Student: How does a binder grip a surface where greasy side chains lie among acidic ones?

Tutor: That is the problem posed by this site on a DUF2283 domain-containing protein from Thermococci. Our binder is a nanobody. Every structure and outcome here is computed, with nothing measured in a lab.

Student: These are the sequences, each numbered sequentially rather than by an antibody scheme.

Target: MEIIIDKFKPKVTRPFKRKNEYWVKLIDEKEGEFIMKFKTPLEAEDAIYGLLDLQVYGGKVKLKVREGNVIEDLEVLELYKPSAKELVDEYFTD

Starting nanobody: QVQLQESGGGLVQAGGSLTLSCAVSGLTSSLSGMGWFRQAPGKEREFVAAISWKFNIRYYTDSVKGRFTISRDNAKNTVFLQMNSLKPEDTAVYYCAAKRRPLSIYTLGPGDFDYWGQGTQVTVSS

Structure prediction before any mutation:
């Protein structure tokens, strides 16, 4: 099932082991809990790092989910971060 | 090891379009993202666009937003830069680059990328 979430800003847990997998929960205040599953702890850690900007800024995402909440694919359609110019302006101005 | 090979550069009139391609080979499973940089004569190499491997998060420098689009093949071994509404200031050697560590807004510098292509010249005439 594919869903589009206009404003997804999840908290992302550290990886935890379940059987022979490594699971990461993505917890959004509005949309609830989702799970990503990985075969190795390195893949899970890399995914957490790859989601840092989404965790900080939020974004519009397209999720492909199964079993109600297991993420098979996540695509960030739009990230709501400030531009490099906006970051510079915020740093030196109000 | 990872090898990158750019193609698609050339001469084009202002307002025109070009598509750059970057073929990626070798140990591609180690990659987390790819990007395009450019270097005009007498200037430092600057970031243009990047795409993350896992989440297809796209990053653009401000001067190309709305004109350039980074994308990748469904097979994951080719990255494209569609350049529309080209301007003379876009004239540069364009480099494909790849990295092992995940992309973020803070890791888009040339020092953050591990592998580089040879470059392809893009020249935009008035």
């Amino acid at each position: 099932m594919e869903i589009i979430i206009d404003k997804f800003k999840p908290k992302v847990t550290r990886p935890f082991k379940r059987k022979n997998e490594y699971w990461v929960k993505l917890i959004d205040e509005k949309e609830g809990e989702f799970i990503m599953k990985f075969k190795t702890p390195l893949e899970a850690e890399d995914a957490i790092y790859g989601l840092l900007d989404l965790q900080v800024y939020g974004g519009k995402v397209k999720l492909k989910v199964r079993e109600g909440n297991v993420i098979e694919d996540l695509e960030v359609l739009e990230l709501y971060k400030p531009s490099a110019k906006e970051l510079v302006d915020e740093y030196f101005t109000d | 090891q990872v090898q990158l090979q750019e193609s698609g550069g050339g001469l084009v009139q202002a307002g025109g379009s070009l598509t750059l391609s970057c073929a990626v080979s070798g140990l591609t499973s180690s990659l987390s993202g790819m990007g395009w940089f450019r270097q005009a004569p007498g200037k430092e190499r600057e970031f243009v666009a990047a795409i993350s491997w896992k989440f297809n998060i796209r990053y653009y420098t401000d001067s190309v937003k709305g004109r350039f689009t980074i994308s990748r093949d469904n097979a994951k071994n080719t990255v494209f830069l569609q350049m529309n509404s080209l301007k003379p200031e876009d004239t540069a050697v364009y480099y494909c680059a790849a990295k092992r560590r995940p992309l973020s807004i803070y890791t888009l510098g040339p020092g953050d990328f591990d592998y580089w292509g040879q470059g392809t010249q893009v020249t935009v005439s008035s």

Each round alters the parent sequence, the best so far. How would F55R with P102D change the interaction?

Tutor: It is predicted to weaken it greatly, leaving no reliable pose. The parent's F55, in CDR2, lies against target M36, A47, G50, L51 and L74, while P102, in CDR3, rests on target Y49. Both swaps put charge into nonpolar contacts, so either could be responsible.

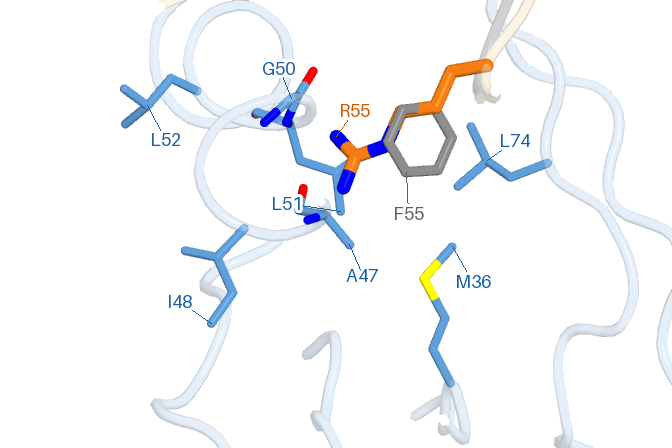
F55R overlaid on the parent's pose near target M36, L51 and L74, with the old side chain gray, the new orange and target residues blue. Each close-up shows one of several predicted models, with close polar atoms joined by dashes; the discussion ignores those that don't recur across predictions.

Student: With S104G, does the nanobody bind better or worse than the parent sequence?

Tutor: Far worse in the prediction, with no dependable placement. This CDR3 serine only grazes target D53, so lost contact explains little. Glycine may make the loop too flexible.

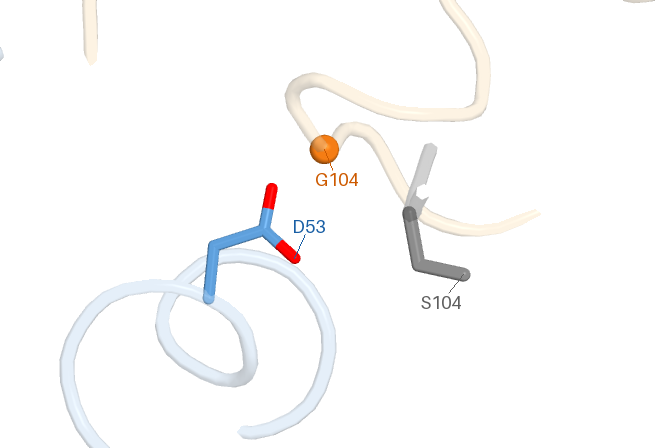
S104G beside target D53.

Student: Are T28I and Y106N together expected to enhance or reduce affinity?

Tutor: They are expected to enhance it, and both enter the parent sequence. Position 28, in CDR1, has no lasting target contact either way. In CDR3, asparagine gives up the tyrosine's hydrogen bond to target Y57, and the binder shifts. These contacts don't explain the gain.

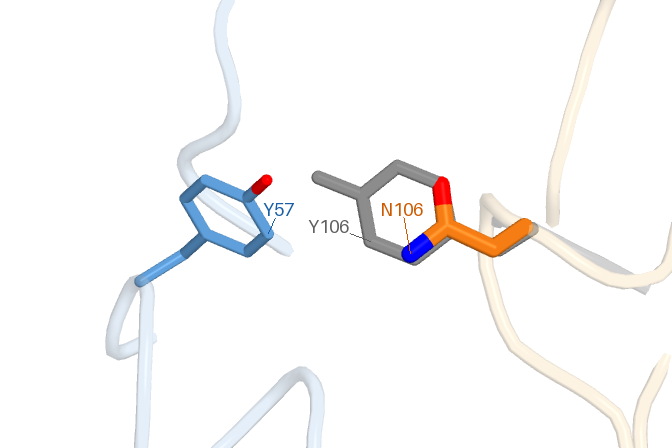
Y106N near target Y57.

Student: Would you expect Y59E with L103T to help the binder engage?

Tutor: No, they should hinder it badly, and no convincing pose emerges. Y59, in CDR2, hydrogen-bonds to target D53 and leans on D53 and L79. Glutamate would plausibly repel that aspartate. L103 makes no regular contact, but its replacement could also contribute.

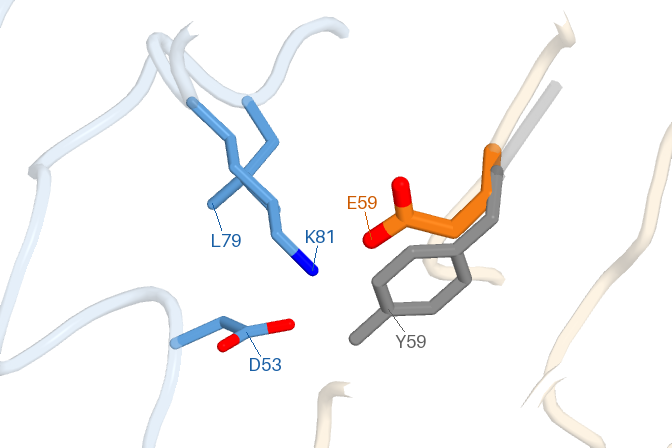
Y59E near target D53, L79 and K81.

Student: Is S104T favourable for binding?

Tutor: Yes, it is predicted to be favourable, and it carries forward. Where serine just brushed target D53, threonine packs against target Y49. It keeps the hydroxyl and adds a methyl, which may supply that packing while its branching steadies the loop.

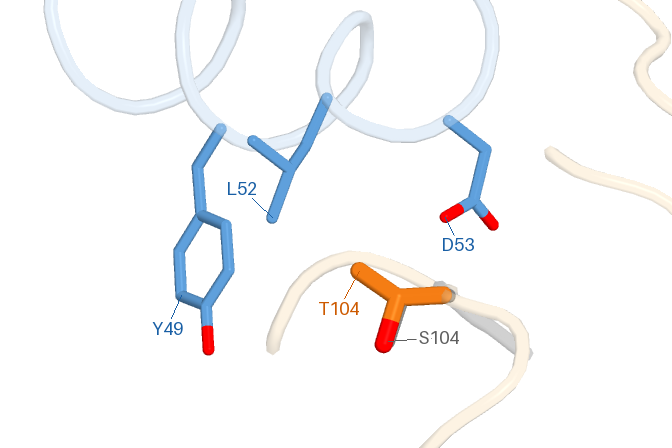
S104T among target Y49, L52 and D53.

Student: Is binding lower or higher after F55H and N56K?

Tutor: Much lower, as modelled. Histidine keeps the backbone hydrogen bond to target V76, still touches L51 and L74, and adds a bond to L74's backbone, but loses M36, A47 and G50. Lysine, like asparagine, lies against target E75. Binder R58 gains a salt bridge to E75, while T104 leaves Y49. The new polar links apparently cannot repay the lost packing.

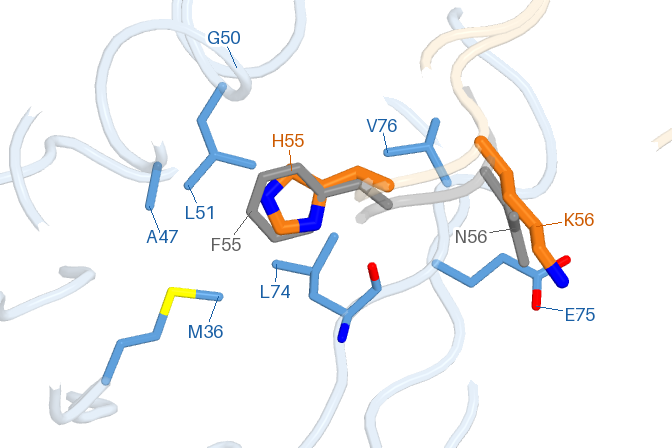
F55H and N56K near target L51, L74, E75 and V76.

Student: What would K99Q with N106Y do to the interaction?

Tutor: The prediction is a sharp weakening. Position 99, in CDR3, has no persistent contact before or after. The restored tyrosine hydrogen-bonds to and presses against target Y57, but the binder shifts and T104 loses target Y49. Reaching Y57 may compromise the fit elsewhere, though K99Q could share the blame.

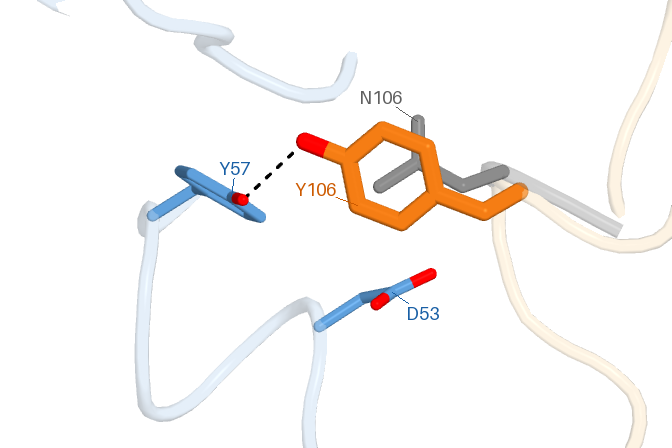
N106Y near target D53 and Y57, with the old binder overlaid on the new pose.

Student: Tell me whether I57W and N106V leave the nanobody holding the target better or worse than the parent sequence does.

Tutor: Predicted binding is far worse, without a trustworthy pose. The binder's I57, in CDR2, nestles against target V76 and L79, where tryptophan may be too bulky. N106 has no stable contact to lose, though valine could alter its loop.

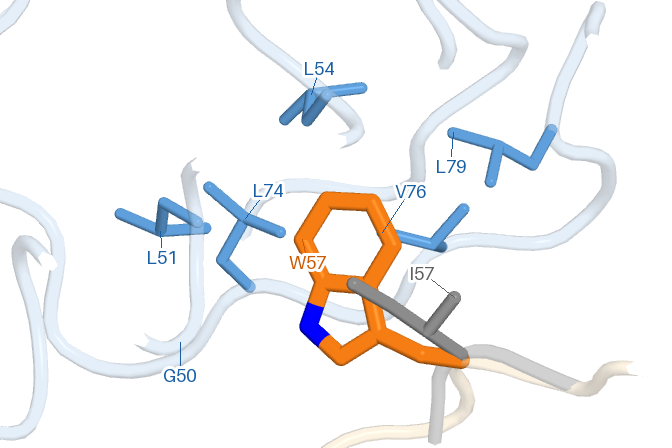
I57W overlaid on the parent's pose near target V76 and L79.

Student: Should W53L with N56Q enhance or reduce affinity?

Tutor: They are expected to enhance it, and both join the parent sequence. Neither residue at binder position 53 holds a target contact, and glutamine rests on target E75 just as asparagine does. The longer amide might fit better, or leucine might reshape CDR2, but the contacts don't settle it.

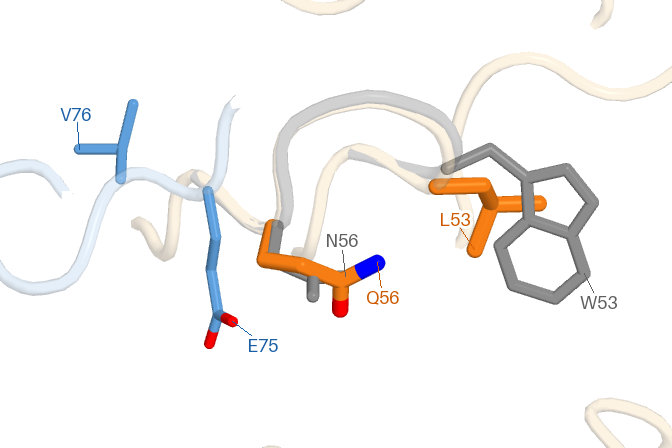
N56Q and W53L near target E75 and V76.

Student: Would I57F with R58K help engagement?

Tutor: No, they should hinder it severely, and the pose becomes uncertain. A rigid ring replaces the branched side chain against target V76 and L79, perhaps fitting poorly. R58 only skims V76, and lysine keeps its charge, but their effects aren't separated.

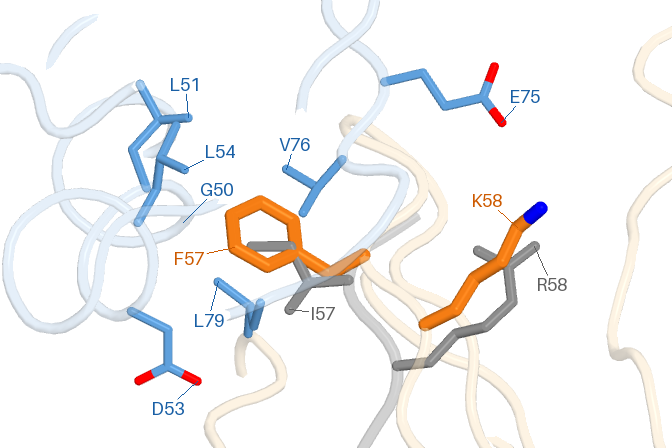
I57F and R58K near target E75, V76 and L79.

Student: Is F55L with I105K a favourable change?

Tutor: No, it is predicted to be very unfavourable, with no credible pose. Leucine offers the target's nonpolar patch less surface than phenylalanine. I105, in CDR3, hydrogen-bonds through its backbone to target D53 and packs against D53 and K81. Lysine there might attract the aspartate but repel K81.

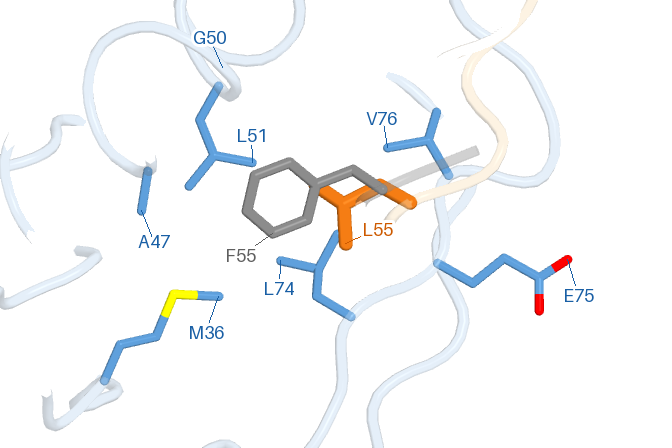
F55L overlaid on the parent's pose near target M36, L51 and L74.

Student: Is binding lower or higher with K54R and F55R?

Tutor: Far lower by prediction, and the binder finds no settled position. K54 lightly touches target F38, A47 and L74, and arginine preserves its charge. The likelier culprit is arginine at 55, which brings charge into the greasy patch, though it again has a companion swap.

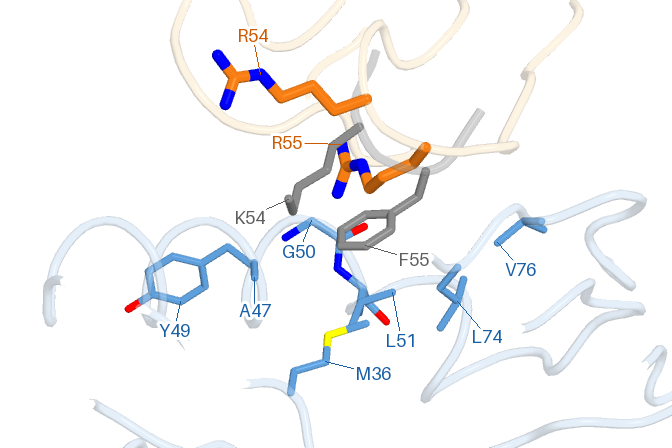
F55R and K54R overlaid on the parent's pose near target A47, L51 and L74.

Student: How would I57Y with P102L affect the interaction?

Tutor: They should weaken it greatly, leaving the pose unresolved. Tyrosine is another large ring where isoleucine meets target V76 and L79. Leucine stays nonpolar beside target Y49 but removes proline's backbone constraint. Either could matter.

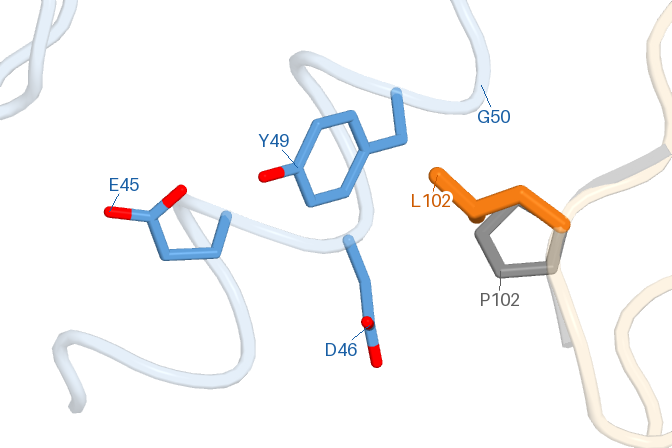
P102L overlaid on the parent's pose near target D46 and Y49.

Student: With T104Y and I105K, does the nanobody grip the target better or worse than its parent?

Tutor: Much worse in the model, with no clear pose. In this parent, T104 only brushes target Y49, L52 and D53, yet tyrosine could crowd them. Lysine again replaces the isoleucine's packing with a positive charge near target K81.

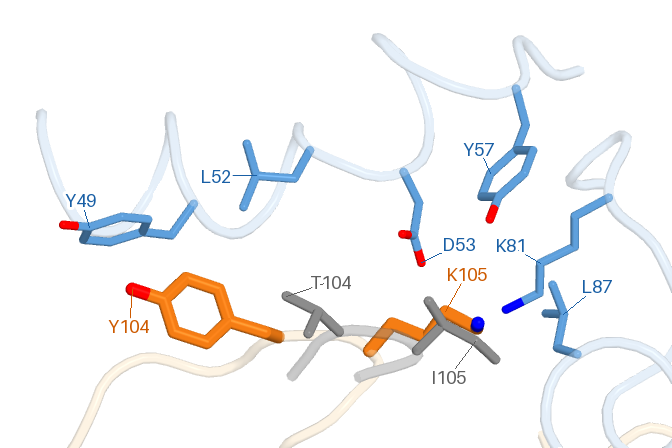
I105K and T104Y near target Y49, D53 and K81.

Student: Is Y59Q expected to enhance or reduce affinity?

Tutor: It is expected to reduce it heavily, and no firm pose survives. Y59 both hydrogen-bonds to target D53 and lies against it. Glutamine is neutral and can donate hydrogen bonds, so avoiding repulsion seems insufficient. The ring's reach and rigidity probably matter.

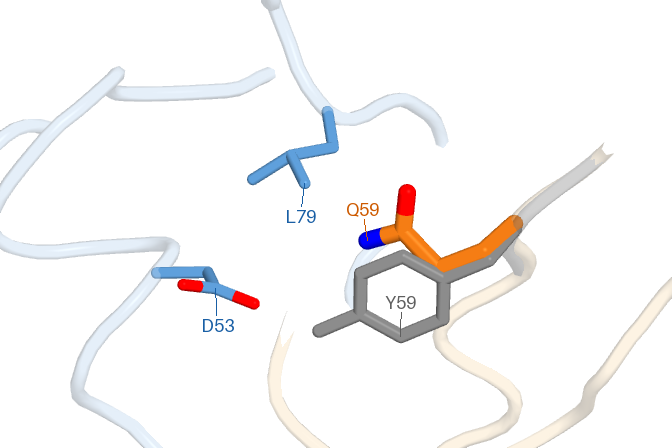
Y59Q overlaid on the parent's pose near target D53 and L79.

Student: Would F55W with P102V help the binder engage?

Tutor: No, they should hinder it greatly. Yet tryptophan keeps phenylalanine's target partners and the backbone bond to V76, valine still meets target Y49, and binder R58 gains a salt bridge to target E75. The contacts don't account for this loss.

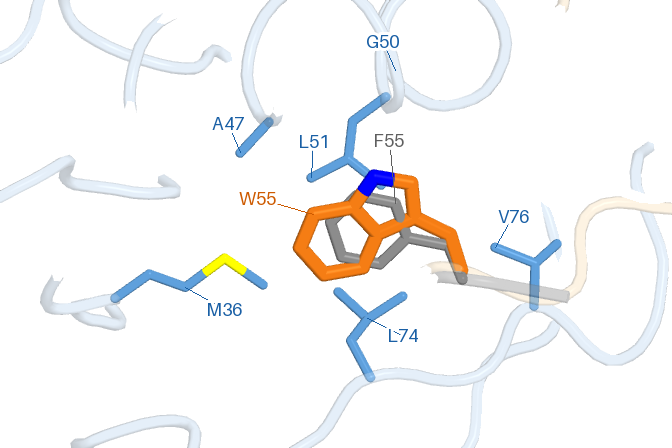
F55W among target M36, A47, L51 and L74.

Student: Which design is best overall?

Tutor: The one carrying T28I, W53L, N56Q, S104T and Y106N. Its predicted binding is far better than the start's, with a confidently modelled interface.

Final nanobody: QVQLQESGGGLVQAGGSLTLSCAVSGLISSLSGMGWFRQAPGKEREFVAAISLKFQIRYYTDSVKGRFTISRDNAKNTVFLQMNSLKPEDTAVYYCAAKRRPLTINTLGPGDFDYWGQGTQVTVSS

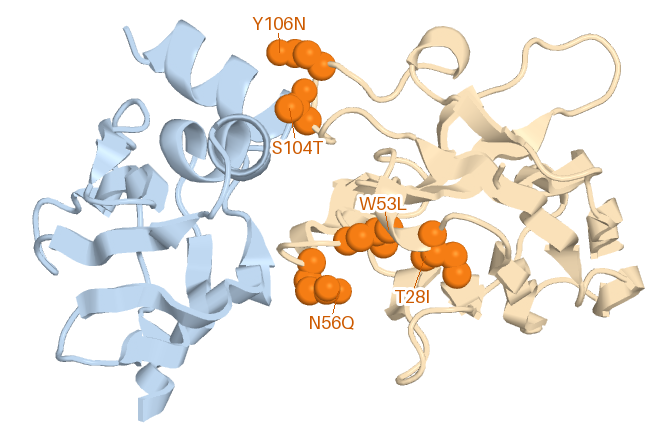
The final complex, with the target pale blue, the binder pale orange and side chains that differ from the start as orange spheres.

Student: So what does this target want from a binder?

Tutor: In CDR2, the predictions favor phenylalanine at 55 on the target's patch around M36, L51 and L74, with its backbone bonded to V76. They favor glutamine at 56 against target E75, isoleucine at 57 against V76 and L79, and tyrosine at 59 bonded to D53. In CDR3, they favor proline at 102 on target Y49, threonine at 104, and isoleucine at 105 against D53 and K81.

They argue against glycine at 104 and glutamine at 59. Less certainly, since those swaps come in pairs, they also disfavor charge at 55, 59, 102 or 105, aromatic rings at 57, and tyrosine at 106. An added hydrogen bond or salt bridge is no assurance of better predicted binding.